# Designing a minibinder for heat shock factor-binding protein 1

The target is heat shock factor-binding protein 1 from Pancrustacea.

Target sequence: MAEPNTEPPTNETEGNYSTPANDPKNMQEVTQYVQSLLQNMQDKFQSMSDQIINRIDEMGTRVDELEKNITDLMTQAGVDNEK

Starting binder: MSKKAKKLAKFTNEFYNFIAKLIEGMNFEQIAVRKAYKHIELLEEFLKLLRKKFPNDPNGEEYAKEIEEALEDYKELLKEVEKHFKFFKKLLSR

In silico complex, binder last:
Amino acid sequence: MAEPNTEPPTNETEGNYSTPANDPKNMQEVTQYVQSLLQNMQDKFQSMSDQIINRIDEMGTRVDELEKNITDLMTQAGVDNEK
Amino acid sequence: MSKKAKKLAKFTNEFYNFIAKLIEGMNFEQIAVRKAYKHIELLEEFLKLLRKKFPNDPNGEEYAKEIEEALEDYKELLKEVEKHFKFFKKLLSR
Repeated sequence: MAEPNTEPPTNETEGNYSTPANDPKNMQEVTQYVQSLLQNMQDKFQSMSDQIINRIDEMGTRVDELEKNITDLMTQAGVDNEK
Repeated sequence: MSKKAKKLAKFTNEFYNFIAKLIEGMNFEQIAVRKAYKHIELLEEFLKLLRKKFPNDPNGEEYAKEIEEALEDYKELLKEVEKHFKFFKKLLSR
């Protein structure tokens, strides 16, 4: 019967056994990943916080306009702003 | 100082700055929340005034409607602020 090529499997212990985490390139990749993660978390928090702050500031403009309009209404009607 | 030690020191400084900026952002949110409560109190006083002094005035009715809508917007906004504080609290308490 056919005898298959008996080429020994090579490099089981060699081909995939790269040096682990003491490699300077590997350490640099981990550091860059963590730095990117921290930046993404900061950006998301800042975006949410800015949206809330901006909404409250915009609503403050609405309150200021209402205050002015109500004051004008009272003046036109001769009503003093008592208290 | 080795290059590894310098990179670790830089990373530590960046993490510290990240935490400091989160705390600063939370403080600004708290200041904004205090504005929101002051605005709510003012809006409630305006609504009382309009209903007492101008109950049948078309402009008074229009402004009262705007106030009621603004109060609902503040209520919804304060719910969003609570979600932010829960997220931040979980992040720091871990």

All structures and binding effects here come from computation, not from measurement.

## Along the binder's two helices

What do F11Y, Y63F and I67A do to the starting binder, our first reference? Its Phe11 touches target Val34 and Gln35, Tyr63 lies against target Leu66, Asn69, Ile70 and Leu73, and Ile67 meets target Leu66. The variant ranks about the same, so the reference stays. Tyr11 meets target Thr31 and Gln35, and Ala67 only grazes Leu66. Phe63 keeps the tyrosine's partners, suggesting that the ring matters more than its hydroxyl.

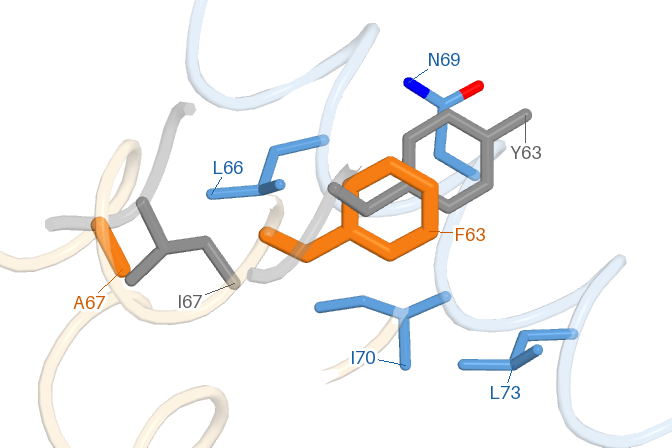
Y63F and I67A beside target Leu66, Asn69, Ile70 and Leu73, with old side chains gray, new ones orange and target residues blue. These views use one predicted model apiece and draw its polar contacts as dashes; only those that persist from model to model count as bonds in the text.

How does L77I fare on the second helix, where binder Leu77 rests against target Ile52, Arg55 and Ile56? It ranks better and becomes the reference. Ile77 keeps Arg55 and Ile56 but leaves Ile52, while binder His84 gains a hydrogen bond to the backbone of target Phe45. Branching closer to the backbone may let the helix settle more favorably.

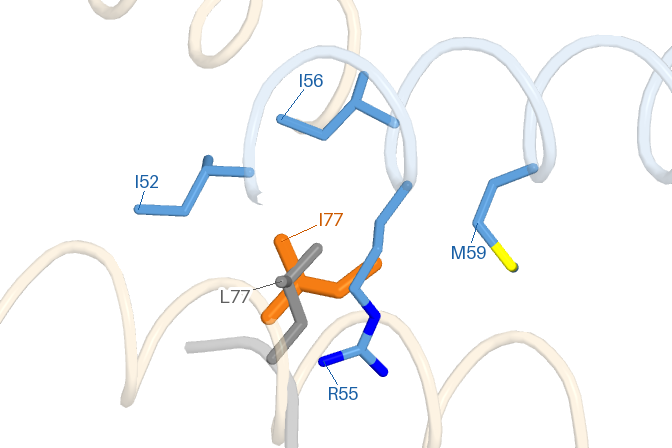
L77I with target Ile52, Arg55, Ile56 and Met59.

What follows from L49W, L50W and F87M? Binder Leu49 touches target Met74, Leu50 touches target Ile70, and Phe87 skims target Phe45. Predicted affinity is far lower, and the variant is dropped. It has no reliable modelled placement. Adjacent tryptophans may crowd a surface suited to leucines, though no substitution is isolated.

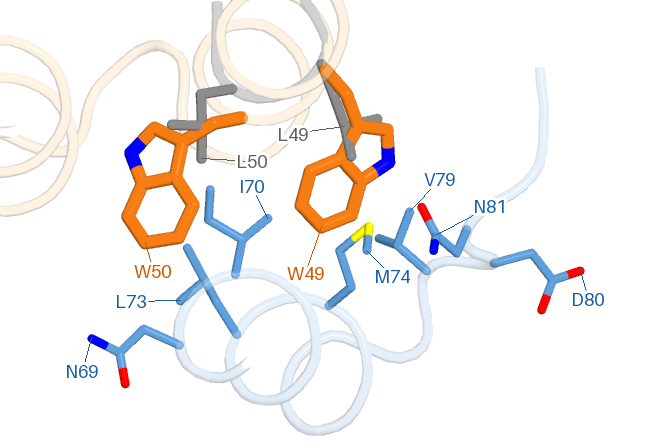
L49W and L50W, overlaid on the reference's pose, near target Ile70, Leu73 and Met74.

Where do E14I, F46R and Y74F lead? Binder Glu14 contacts target Gln35, Phe46 covers target Glu67 and Ile70, and Tyr74 meets target Met59. Predicted affinity is higher, and all three enter the reference. Ile14 stays against Gln35, Arg46 forms a salt bridge with Glu67 while still touching Ile70, and Phe74 reaches target Val63 as well as Met59. Charge pairing and added nonpolar contact could both help, but their shares are unknown.

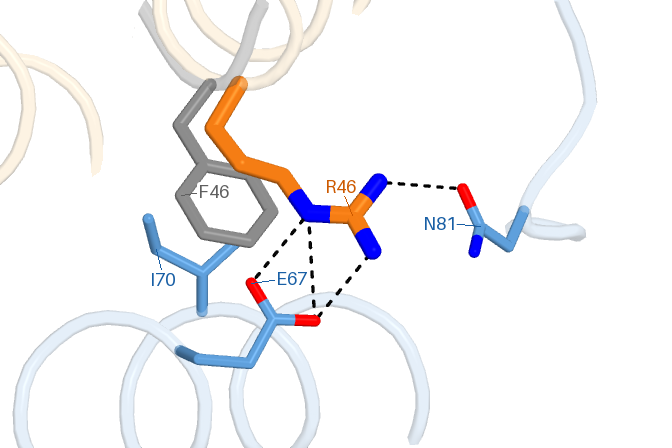
F46R with target Glu67, Ile70 and Asn81.

## The loop and the edges of the interface

Does D57H matter in the loop, where binder Asp57 just brushes target Leu73? The ranking hardly moves, and the reference stands. His57 makes fuller contact with Leu73, perhaps too peripheral to count for much.

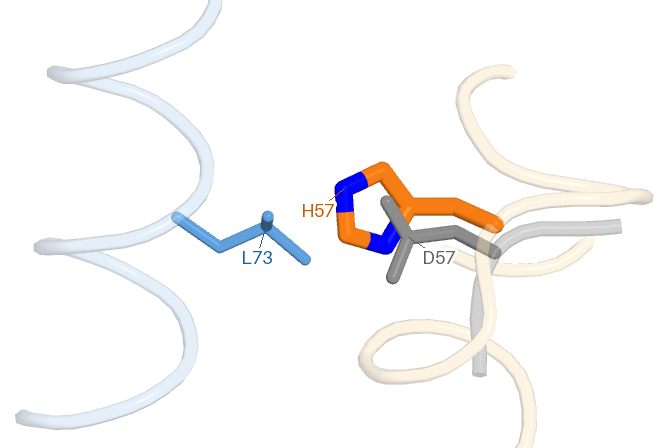
D57H beside target Leu73.

What about A9V, G25Q and E66Q together? Binder Ala9 has no lasting target contact, Gly25 grazes target Phe45, Gln46 and Ser49, and Glu66 touches target Leu66. This step ranks level with the reference and is not kept. Val9 remains uninvolved, and Gln66 retains Leu66. Gln25 presses against the glycine's neighbors and hydrogen-bonds to target Ser49 and Asp50, with no evident net benefit.

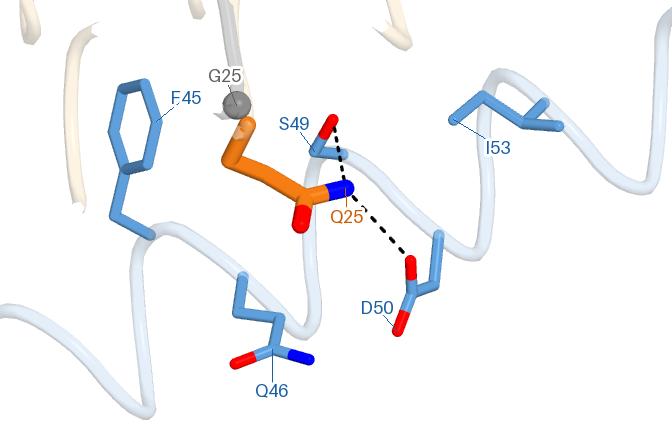
G25Q among target Phe45, Gln46, Ser49, Asp50 and Ile53.

How does F15K compare, given that binder Phe15 now lightly touches target Leu38? Predicted affinity is essentially unchanged, as is the reference. Lys15 has no stable partner, while binder Leu91 picks up target Phe45. The ring was probably contributing little.

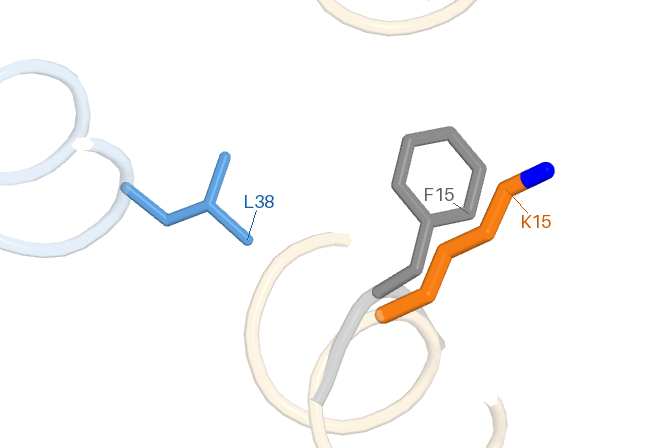
F15K near target Leu38.

What does G25Q do alone, replacing the binder glycine that skims target Phe45, Gln46 and Ser49? Again the ranking is similar, and the substitution is left behind. The closer contacts and the hydrogen bonds to target Ser49 and Asp50 return. They may only repay the cost of taking polar groups out of water.

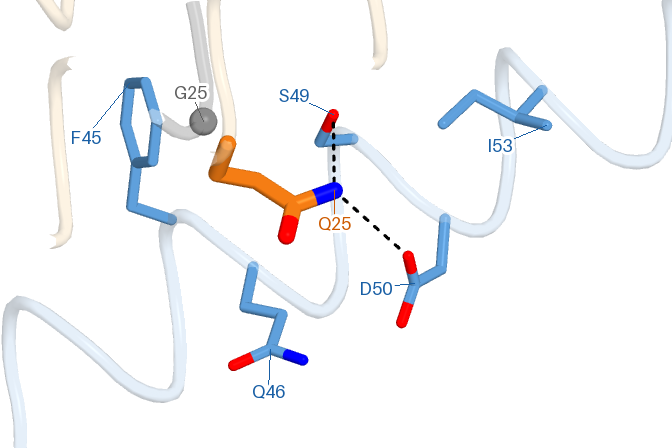
G25Q alone, with target Phe45, Gln46, Ser49, Asp50 and Ile53.

## The middle of the target helix and the Gln35 end

What comes of E29D, L42A and L43I? Binder Glu29 hydrogen-bonds to target Ser49 and touches Ile52, Leu42 brushes target Val63 and Glu67, and Leu43 sits against Val63. The variant ranks far worse and is discarded. Its position on the target is uncertain. Aspartate may fall short of Ser49, or the leucine replacements may disturb the fit around Val63.

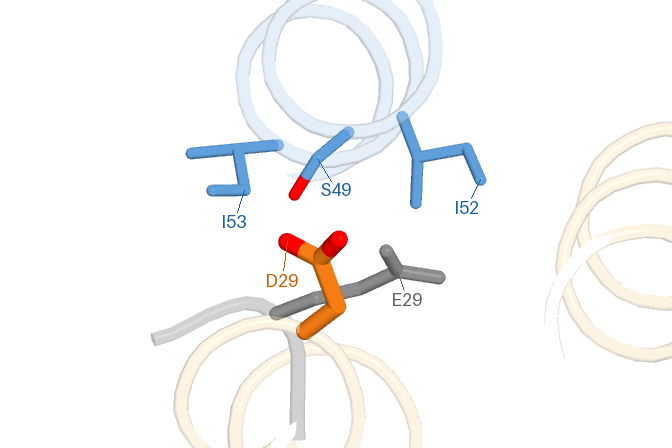
E29D, overlaid on the reference's pose, near target Ser49, Ile52 and Ile53.

How do I14R, G60K and F87R play out? Binder Ile14 contacts target Gln35, Gly60 grazes target Leu73, and Phe87 leans on target Phe45. Predicted affinity falls sharply, so the reference holds. Each new residue touches the same partner, but binder Met26 loses target Phe45 and binder Tyr63 loses target Leu66 and Ile70. Charges beside nonpolar patches may be costly, despite a new salt bridge between binder Lys35 and target Asp57.

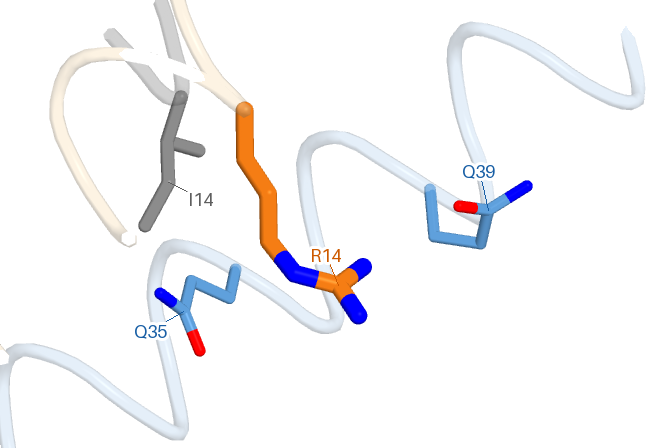
I14R near target Gln35 and Gln39, with the earlier binder overlaid on the new pose.

What is the effect of F18K, K21T and F54T? Binder Phe18 spans target Leu38, Met41 and Gln42, and Lys21 meets Gln42. In the loop, binder Phe54 covers target Leu73, Met74, Ala77 and Val79. This step ranks worse and is set aside. Lys18 gains a hydrogen bond to target Gln39 but loses Met41, Thr21 keeps Gln42, and Thr54 retains only Met74. Lost aromatic coverage at either site is a plausible cause.

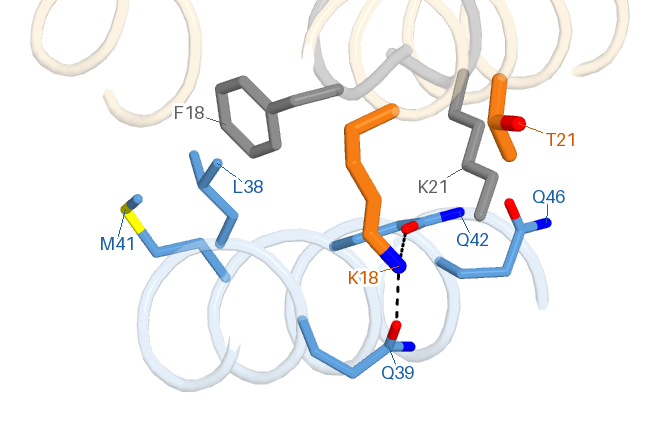
F18K and K21T with target Leu38, Gln39, Met41, Gln42 and Gln46.

What happens with E80Y, where binder Glu80 lies against target Ile52? Predicted affinity is lower, and glutamate stays. Tyr80 scarcely reaches Ile52, although binder Lys35 and Asp73 gain salt bridges to target Asp57 and Arg55, respectively. The rigid ring may fit less well than the flexible chain, and it removes a negative charge near Arg55.

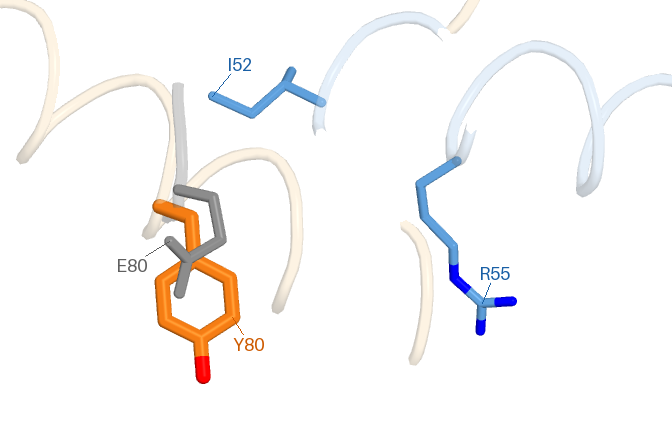
E80Y beside target Ile52 and Arg55.

## Around the target's Val63, Leu66 and Phe45

Does E66Q alone make a difference, with binder Glu66 resting on target Leu66? It ranks alongside the reference and is not adopted. Gln66 holds the same contact, so the charge appears to matter little.

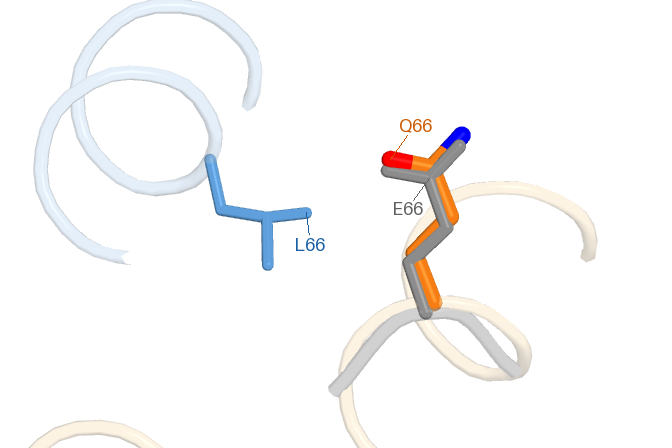
E66Q beside target Leu66.

What results from K3M, H39S and L43I? Binder Lys3 has no regular partner, His39 touches target Gly60 and Val63, and Leu43 also touches Val63. The design ranks far worse and goes no further. No dependable bound arrangement emerges. Serine may leave a gap over Gly60. L43I is also suspect, having appeared in an earlier large drop, but it has not been tried alone.

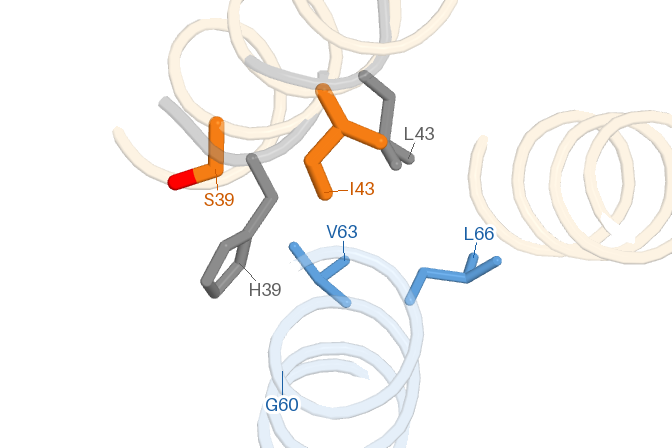
H39S and L43I, overlaid on the reference's pose, near target Gly60, Val63 and Leu66.

How does the binder respond to K52N, V81I and F87L? Its Lys52 has no consistent target contact, Val81 meets target Ile52, and Phe87 meets target Phe45. The combination ranks worse, leaving the reference in place. Asn52 stays uninvolved and Ile81 keeps Ile52, but Leu87 loses Phe45. Binder Met26, Glu29 and Ala32 also slip from target Phe45, Ile52 and Ile53, respectively. The missing ring or the bulkier Ile81 may shift the fit.

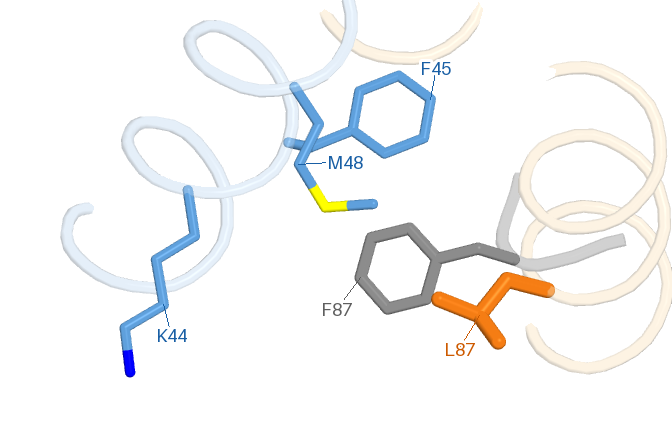
F87L near target Lys44, Phe45 and Met48.

What do L22W, L43W and E76W bring? Binder Leu22 contacts target Phe45, Leu43 contacts target Val63, and Glu76 skims target Arg55. Predicted affinity is much lower, and none is retained. The variant cannot be placed on the target with confidence. Tryptophan may be too large for the leucine sites, though the individual effects are unresolved.

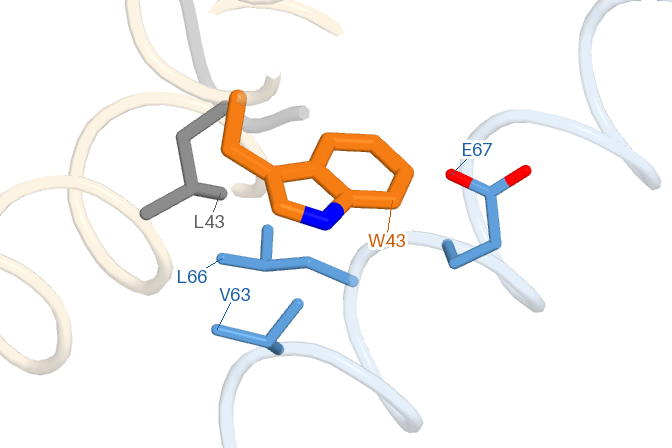
L43W, overlaid on the reference's pose, near target Val63, Leu66 and Glu67.

## The whole interface

The best design carries L77I, E14I, F46R and Y74F. It ranks far better than the start, and its interface is predicted with confidence.

Final binder: MSKKAKKLAKFTNIFYNFIAKLIEGMNFEQIAVRKAYKHIELLEERLKLLRKKFPNDPNGEEYAKEIEEALEDFKEILKEVEKHFKFFKKLLSR

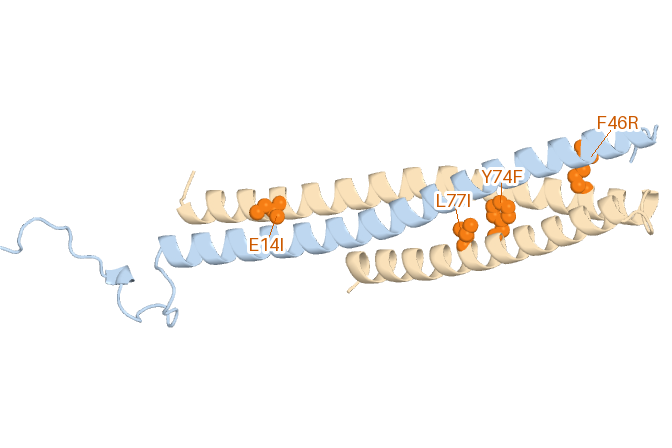
The final complex, with the target pale blue, the binder pale orange and side chains that differ from the start as orange spheres.

The predictions favor two helices covering the target's long nonpolar stripe. Binder Phe18 covers target Leu38 and Met41, while binder Leu22, Met26, His84, Phe87 and Phe88 surround target Phe45. In the middle, binder Ile77 suits target Arg55 and Ile56, the only gain traced to a single substitution. Binder His39, Leu43 and Phe74 meet target Val63. Farther along, binder leucines at 49 and 50 and rings at 54 and 63 cover the stretch from target Leu66 to Val79.

Among polar side chains, the favored design has binder Glu29 reaching target Ser49, Asp73 and Arg46 pairing with target Arg62 and Glu67, respectively, and Glu80 in preference to tyrosine. Extra contacts at binder positions 25 and 57 bring no clear predicted gain.

The predictions argue against putting tryptophans at the contacting leucines, replacing binder Leu43 or Phe87, and exchanging Phe18 and Phe54 for polar residues. These cautions come from grouped substitutions, so none is established for a single position.